# Designing a nanobody against a dinitrogenase iron-molybdenum cofactor biosynthesis protein

A lysine projects from a strand of the target, a dinitrogenase iron-molybdenum cofactor biosynthesis protein from Desulfobacterales, into a cluster of nanobody side chains. Nearby lie a nonpolar patch, a charged loop and a helix.

Target sequence: MKIAVTATGRDITSDLDPRFGRAEYFILVDADSMKYEVVENTQNLNLPQGAGIQAGKTIVENNADVLISGNCGPKAFKVLTSAGVKVVVGPRGRVIDAVEKYKNGELTVTDAANVDGHWV

Starting nanobody: QVQLVESGGGLVQAGGSLRLSCAASGFISSSAIFHWYRQAPGKEREWVAAIVLVTGSTHYADSVKGRFTISRDNAKNTVYLQMNSLKPEDTAVYYCNVNQASPTLIPLDYWGQGTQVTVSA

Modelled complex:
């Protein structure tokens, strides 16, 4: 199982980025081994719109099973859930803390987007 | 450069115990993740256990859960694997691995040379 987390940096101790579509990085963690990789999302930071849809495609193309983000807009949420990606919105703190909470069953998969598309 | 040196392998009878050590030298980030992997003859290398240094959390493959314990020495960059209730199928070369952030997008990935564990029936 691969968990993608929005991140403000390249380290698992980086803060979770509350933005999904405009997060600087995604950190992809293997939930079993805890090995991780980093995916840059900088190409989407300057899009006037559609950043959430493009970020959603990036998550799907990197074979993530779960996305953890502070926020996720309705269009991005639909891209992700239509591809079978489970979405968790609302966590704060460090990337590693969010991953460990998810593995421990302390986070709930979200039924709906928590912001409009302007946030992503 | 990071160097990893495993020790503590050997021959043991089924039901016995061994403790493996992985001594790390060089810079180890507080956010590093240490792993144990193993490779049996003719098989692919498989993941065994992990410890996340910053949180202290531990993670195990199902095949070893409840029998193996990964731990660390807080004062040193040394990681242990306590292996109890050993079975012949645990026979393998055991490798220490560390995964940590780098200045680039590609995390650094370092491996030890391995230590042989042989479990006789």
């Amino acid at each position: 199982m691969k968990i993608a987390v929005t991140a403000t940096g390249r380290d698992i101790t980086s803060d979770l980025d509350p933005r999904f579509g405009r997060a600087e990085y995604f950190i992809l963690v293997d939930a079993d081994s805890m090995k991780y990789e980093v995916v840059e999302n900088t190409q989407n930071l300057n899009l006037p719109q559609g950043a959430g849809i493009q970020a959603g495609k990036t998550i799907v193309e990197n074979n993530a099973d779960v996305l953890i983000s502070g926020n996720c807009g309705p269009k991005a949420f639909k891209v992700l859930t239509s591809a079978g990606v489970k979405v968790v919105v609302g966590p704060r703190g460090r990337v590693i803390d969010a991953v460990e909470k998810y593995k421990n069953g302390e986070l709930t998969v979200t039924d709906a987007a928590n912001v409009d598309g302007h946030w992503v | 450069q990071v160097q990893l040196v495993e020790s503590g392998g050997g021959l043991v009878q089924a039901g016995g115990s061994l403790r493996l050590s992985c001594a790390a030298s060089g810079f180890i980030s507080s956010s590093a993740i240490f792993h144990w992997y193993r490779q049996a003859p003719g098989k692919e290398r498989e993941w065994v256990a992990a410890i996340v240094l910053v949180t202290g959390s531990t993670h195990y493959a199902d095949s070893v859960k409840g029998r193996f314990t990964i731990s660390r020495d807080n004062a040193k960059n040394t990681v242990y694997l306590q292996m109890n209730s050993l079975k012949p199928e645990d026979t393998a070369v055991y490798y220490c691995n560390v995964n940590q952030a780098s200045p680039t997008l590609i995390p650094l990935d370092y491996w030890g040379q391995g230590t042989q564990v042989t479990v006789s029936a």

Every structure and binding verdict here comes from computation, not experiment. Residues are numbered sequentially along each chain, without an antibody numbering scheme. Mutations always belong to the binder, and each candidate is built on and compared with the template, the best design so far.

## CDR3 and the nonpolar patch

Problem: Binder Pro103 in CDR3 hydrogen-bonds through its backbone to target Arg10. What does P103V do?

Solution: Predicted binding is essentially unchanged, and the template stays. Valine keeps the backbone bond, which apparently does not need the proline ring. Elsewhere, binder His59 stops resting against target Lys103.

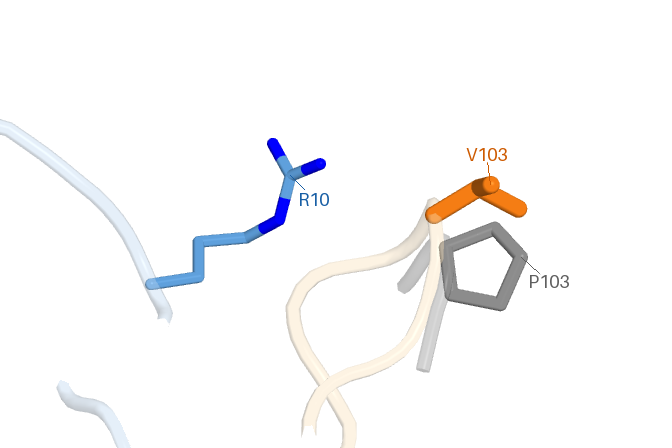
P103V beside target Arg10, with the old side chain gray, the new one orange and target residues blue. The close-ups each come from a single predicted structure, whose polar contacts are dashed; some don't hold up in repeat predictions, and the text doesn't count them.

Problem: Binder Ser29 grazes target Asp11, Asn97 hydrogen-bonds to target Lys35, and Leu105 lies against target Tyr25 and Glu40. How do S29L, N97D and L105P fare together?

Solution: They bring a predicted gain, and this candidate becomes the template. Leu29 still only grazes Asp11, Asp97 forms a salt bridge with Lys35, and Pro105 keeps Glu40 while leaving Tyr25. The new charge pair is a plausible contributor, but no mutation is tested separately.

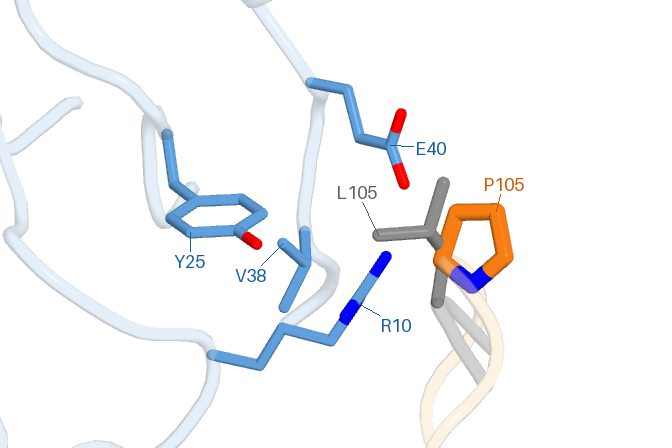
L105P among target Arg10, Tyr25, Val38 and Glu40.

Problem: Binder Ile33 in CDR1 sits against target Ile12, Met34 and Tyr36. What follows from I33K?

Solution: The predicted loss is large. No reliable pose emerges, so new contacts cannot be assigned. Burying a charge in this nonpolar patch is probably costly.

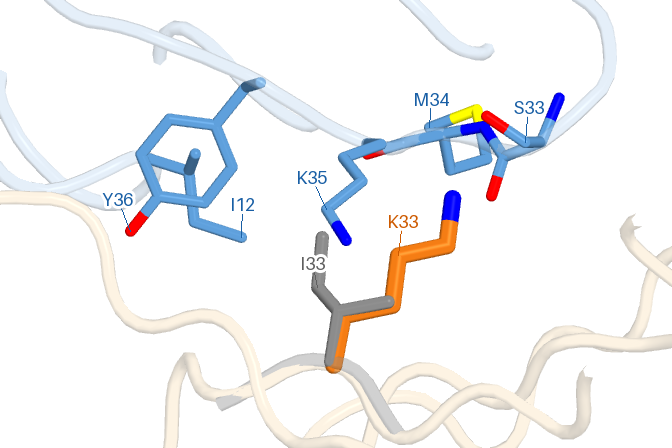
I33K laid onto the template's pose, with target Ile12, Met34 and Tyr36.

Problem: Binder Leu29 brushes target Asp11, Ile33 covers the nonpolar patch, and Asp109 makes a salt bridge to target Lys35. What about L29I, I33F and D109G?

Solution: Predicted binding is sharply reduced, and the nanobody docks differently. Ile29 has no stable partner, Phe33 meets target Asp11 instead of the patch, and Gly109 hardly reaches Lys35. The ring may fit the patch poorly, though its effect cannot be separated from the others.

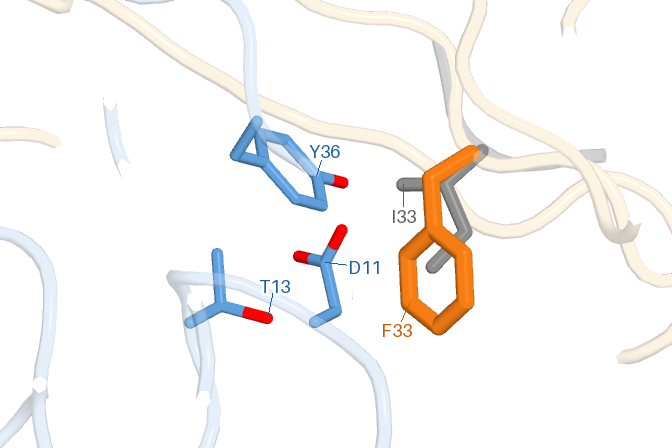
I33F with target Asp11, Thr13 and Tyr36, the old binder laid onto the new pose.

Problem: Binder Pro105 rests against target Glu40. What is the effect of P105Y?

Solution: It is predicted to be deleterious. Tyr105 leaves Glu40 for target Arg10. Compact, rigid proline may hold this part of CDR3 in a more suitable shape.

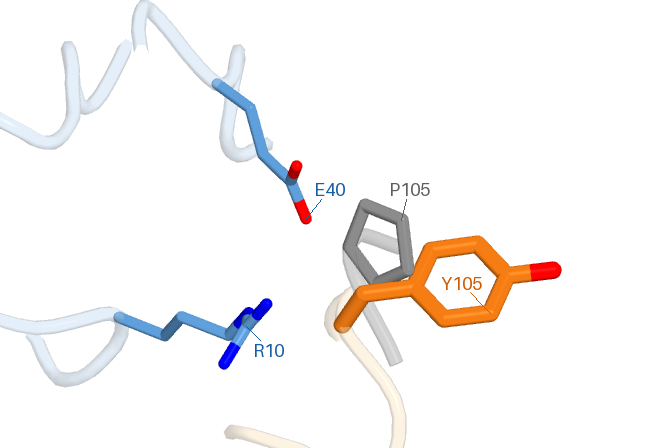
P105Y with target Arg10 and Glu40.

Problem: Binder Asp109 pairs its charge with target Lys35. How does D109W fare?

Solution: It is predicted to be neutral and is not carried forward. Trp109 only skims target Lys35 and Tyr36. The salt bridge may be dispensable because binder Asp97 still balances the lysine's charge.

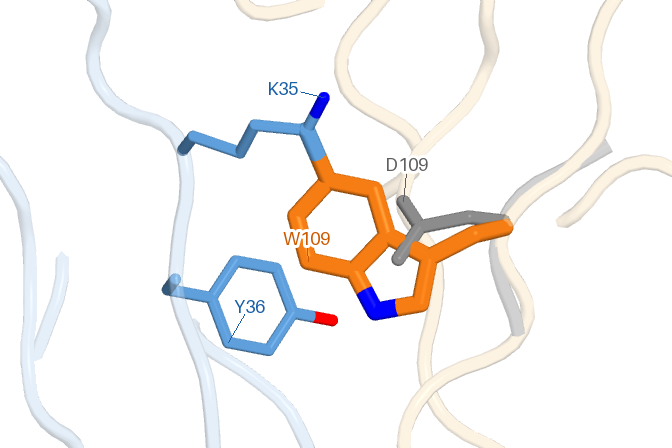
D109W near target Lys35 and Tyr36.

## CDR2 and the target strand

Problem: Binder Ser57 in CDR2 hydrogen-bonds to Glu100 on the target helix. What happens with S57P?

Solution: A large predicted loss follows. Pro57 touches Glu100 but cannot donate a hydrogen bond. Binder Thr55 also loses its Glu100 bond and its contact with target Ile96, while binder Val52 leaves target Met34, suggesting that proline distorts the surrounding loop.

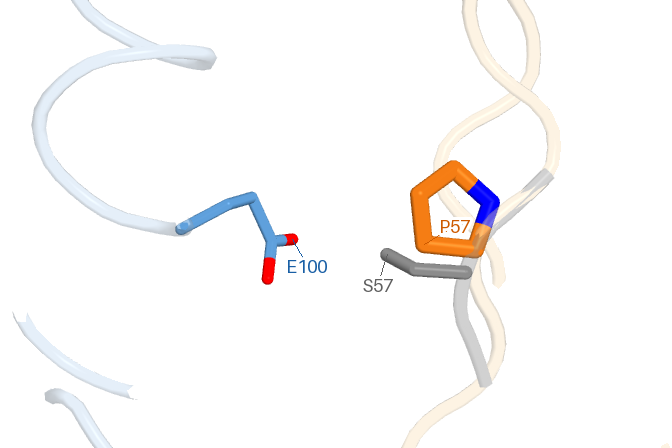
S57P beside target Glu100.

Problem: Binder Val54 leans on target Thr13, Ser102 grazes target Arg10, and Asp109 pairs with target Lys35. What do V54N, S102Y and D109E do?

Solution: The set is predicted to be strongly deleterious. Asn54 still meets Thr13, Tyr102 makes a backbone bond to Arg10, and Glu109 keeps the salt bridge, so local contacts explain little. The cost may lie nearby, where binder Val52 loses target Met34, and Thr55 loses target Ile96 and its bond to target Glu100.

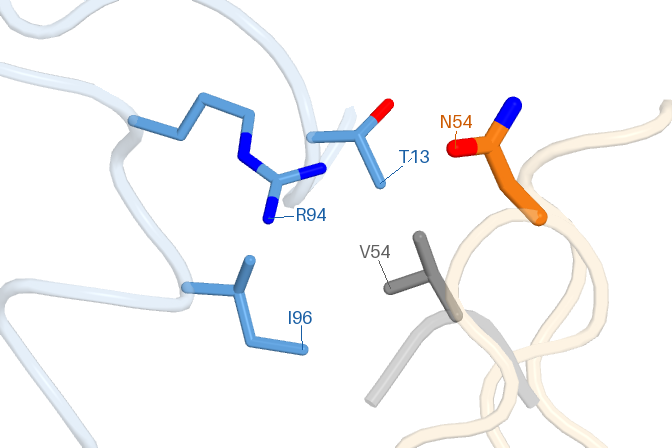
V54N with target Thr13, Arg94 and Ile96.

Problem: Binder Asn99 lies against target Tyr36 and hydrogen-bonds to its backbone. What does N99Q change?

Solution: Predicted binding is improved, making this the new template. Gln99 keeps those interactions, and binder Ser102 gains a backbone bond to target Arg10. The extra methylene may let the amide reach the strand while CDR3 settles more comfortably.

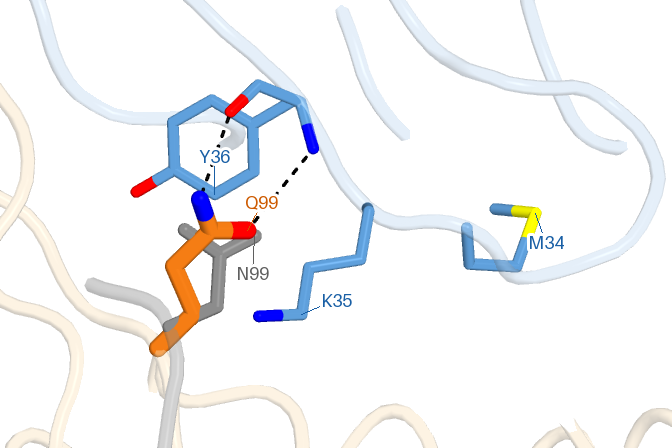
N99Q alongside target Met34, Lys35 and Tyr36.

## CDR1 and the surface around target Asp11

Problem: Binder Leu29 brushes target Asp11, Ser31 hydrogen-bonds to that aspartate, and the Pro103 backbone bonds to target Arg10. How do L29H, S31K and P103Y fare?

Solution: Predicted binding is greatly reduced. Tyr103 keeps the backbone bond, but His29 has no lasting contact and Lys31 only skims target Asp11 and Thr13. Binder Ile33 loses target Met34 and Tyr36. Lysine may be too long for the serine's place, although the other mutations could contribute.

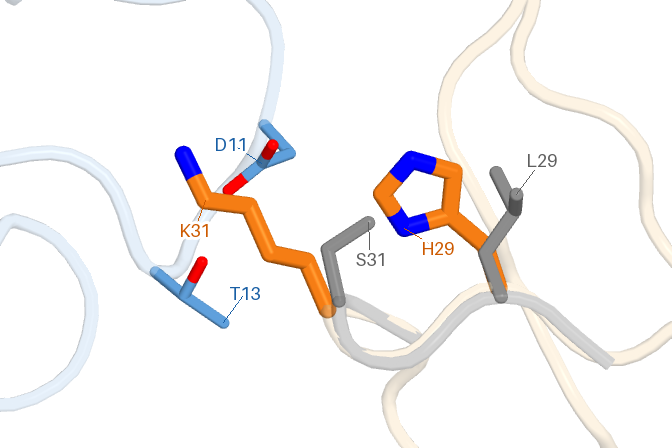
S31K and L29H with target Asp11 and Thr13, the old binder laid onto the new pose.

Problem: Binder Ile33 nestles among target Ile12, Met34 and Tyr36. What results from I33Y?

Solution: The result is a large predicted loss. Tyr33 contacts target Ile12, Tyr36 and Ile96 and bonds to the Met34 backbone. However, binder His35 loses its bond to the target Ser33 backbone, and binder Trp47 leaves target Asp32. The bulky ring seems to gain contacts by displacing its neighbours.

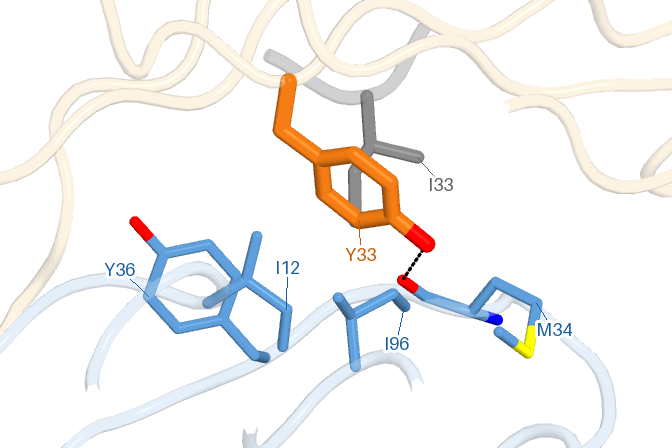
I33Y among target Ile12, Met34, Tyr36 and Ile96.

Problem: Binder Leu29 makes glancing contact with target Asp11. What does L29R do?

Solution: Predicted binding is about the same, so leucine stays. Arg29 forms a salt bridge with Asp11, but at the rim, competition from water and the cost of ordering a long side chain may cancel the benefit.

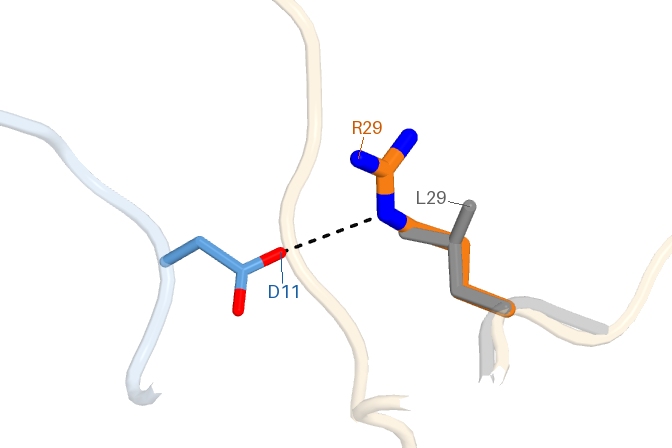
L29R beside target Asp11.

Problem: Binder Ser31 bonds to target Asp11, Val52 touches target Met34 and Ile96, and Gln99 bonds to the target Tyr36 backbone. What about S31T, V52T and Q99Y?

Solution: Together they are predicted to be highly deleterious. Thr31 trades the Asp11 bond for contact with target Thr13, Thr52 keeps valine's partners, and Tyr99 retains the backbone bond. Binder Ile33 loses target Ile12. The missing Asp11 bond and a hydroxyl in nonpolar surroundings are both possible costs.

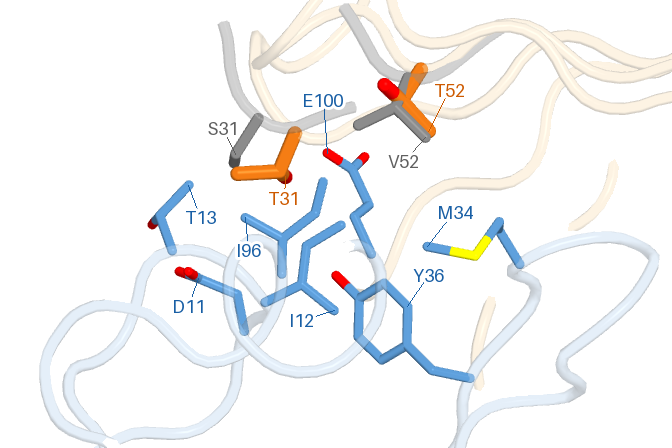
V52T and S31T with target Asp11, Thr13, Met34 and Ile96.

Problem: Binder Leu29 grazes target Asp11, Ser31 bonds to it, and His35 bonds to the target Ser33 backbone while touching target Lys35. What follows from L29Y, S31R and H35Q?

Solution: Predicted binding falls steeply. Arg31 gains a salt bridge to Asp11 and hydrogen bonds to target Thr13 and Ser14. Yet Tyr29 finds no stable partner, Gln35 scarcely reaches the target, and binder Ile33 leaves target Met34 and Tyr36. New polar contacts at the edge apparently cannot offset a loosened centre.

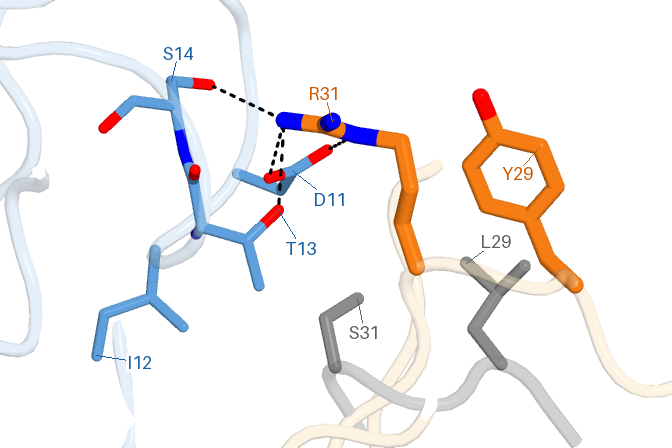
S31R and L29Y with target Asp11, Ile12, Thr13 and Ser14.

## The target helix and the Arg10 loop

Problem: Binder Thr55 and Ser57 hydrogen-bond to target Glu100, Thr55 also touches target Ile96, and binder Asp97 pairs with target Lys35. How do T55N, S57K and D97L fare?

Solution: They produce a large predicted loss. Asn55 bonds to Glu100 but leaves Ile96, Lys57 forms a salt bridge with Glu100, and Leu97 touches Lys35 without balancing its charge. Binder Ile33 and Val52 both lose target Met34. The lost charge pair and thinner nonpolar contact may each matter.

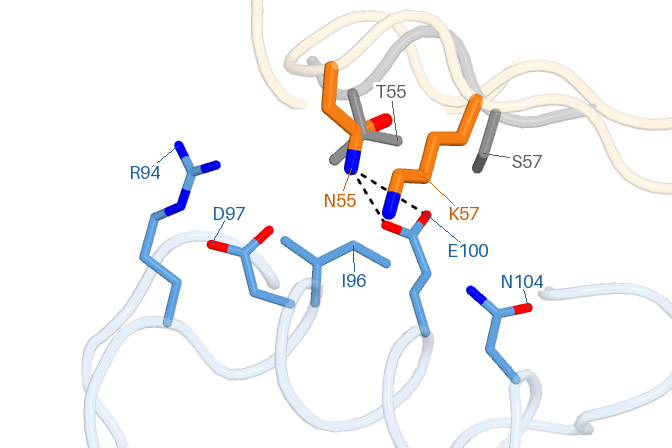
T55N and S57K with target Arg94, Ile96, Asp97, Glu100 and Asn104.

Problem: Binder Ser102 bonds through its backbone to target Arg10. What is the effect of S102I?

Solution: Predicted binding is reduced. Ile102 makes no persistent contact, binder Pro103 and Thr104 lose their backbone bonds to Arg10, and Pro105 leaves target Glu40. Since tyrosine here allowed the backbone bond, isoleucine's branching close to the main chain may be what reshapes the loop.

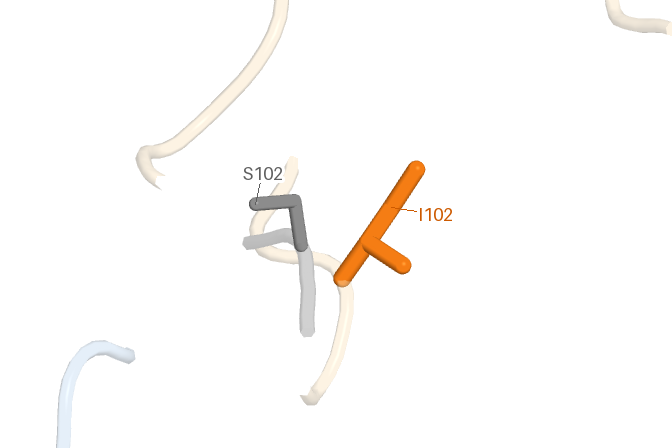
S102I, with no target residue near enough to draw.

Problem: Binder His35 bonds to the target Ser33 backbone, Thr55 engages target Ile96 and Glu100, and Ala101 touches target Asp11 while its backbone bonds to target Tyr36. What do H35N, T55H and A101H do?

Solution: The combination is predicted to be deleterious. Asn35 keeps the Ser33 bond, and His55 swaps Glu100 for bonds to target Arg94 and Asp97. His101 meets target Arg10 and Asp11 but loses the Tyr36 bond, while binder Ser102 and Thr104 release Arg10. Crowding in CDR3 is one possible cause.

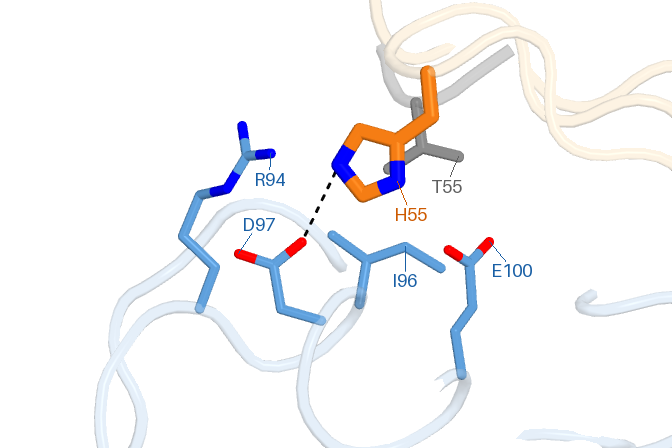
T55H with target Arg94, Ile96, Asp97 and Glu100.

Problem: Binder Ser31 bonds to target Asp11, Val54 rests on target Thr13, and Asp97 pairs with target Lys35. What happens with S31V, V54P and D97E?

Solution: Predicted binding is much reduced. Glu97 keeps the salt bridge, but Val31 touches Asp11 and Thr13 without a hydrogen bond, and Pro54 hardly reaches Thr13. Bonds from binder Thr55 to target Glu100 and binder Ala101 to target Tyr36 also vanish, suggesting a broad disturbance that no single mutation can be blamed for.

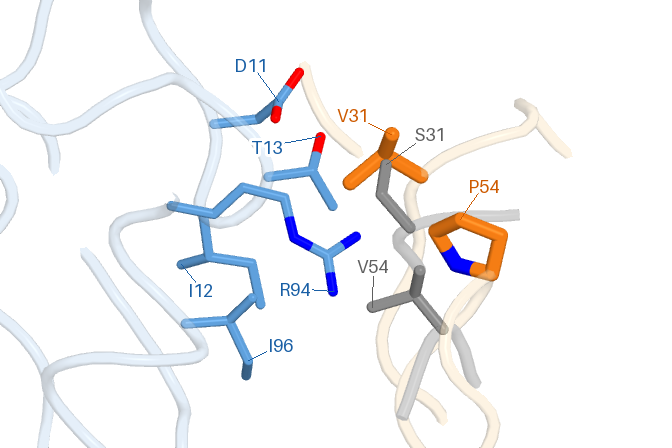
S31V and V54P with target Asp11, Ile12, Thr13, Arg94 and Ile96.

## The whole interface

The best design carries S29L, N97D, N99Q and L105P. Its predicted binding is greatly improved over the start, and its interface is modelled with confidence.

Final sequence: QVQLVESGGGLVQAGGSLRLSCAASGFILSSAIFHWYRQAPGKEREWVAAIVLVTGSTHYADSVKGRFTISRDNAKNTVYLQMNSLKPEDTAVYYCDVQQASPTPIPLDYWGQGTQVTVSA

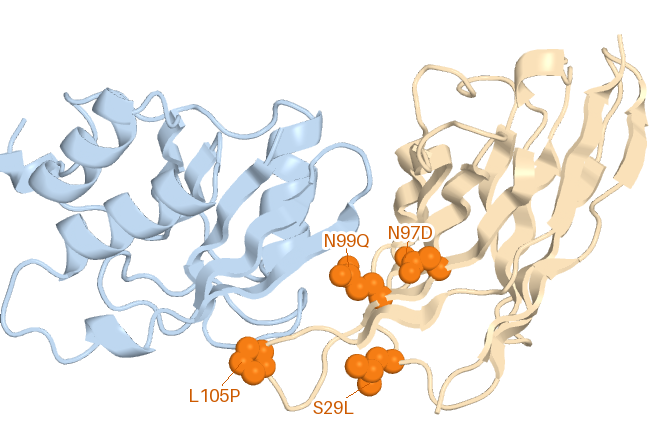
The final complex, with the target pale blue, the binder pale orange and side chains that differ from the start as orange spheres.

At the centre, the predictions favor a medium-sized aliphatic residue, binder Ile33, against target Ile12, Met34 and Tyr36, with Val52 and His35 alongside. On the strand, they favor the longer amide of binder Gln99 reaching the target Tyr36 backbone. An acid facing target Lys35 also looks useful, although binder Asp97 arrived with other mutations.

Around this centre, the predictions favor small hydroxyl residues: binder Ser31 at target Asp11, and Thr55 and Ser57 at target Glu100. Of these, only Ser57 is tested alone. In CDR3, Ser102 and Pro105 suit a loop that presents its backbone to target Arg10. Binder positions 29, 103 and 109 each tolerate the single mutation tried.

The changes to avoid, by these predictions, are a positive charge or aromatic ring at binder position 33, proline at 57, isoleucine at 102 and tyrosine at 105, along with new polar contacts that come at the expense of the central nonpolar fit.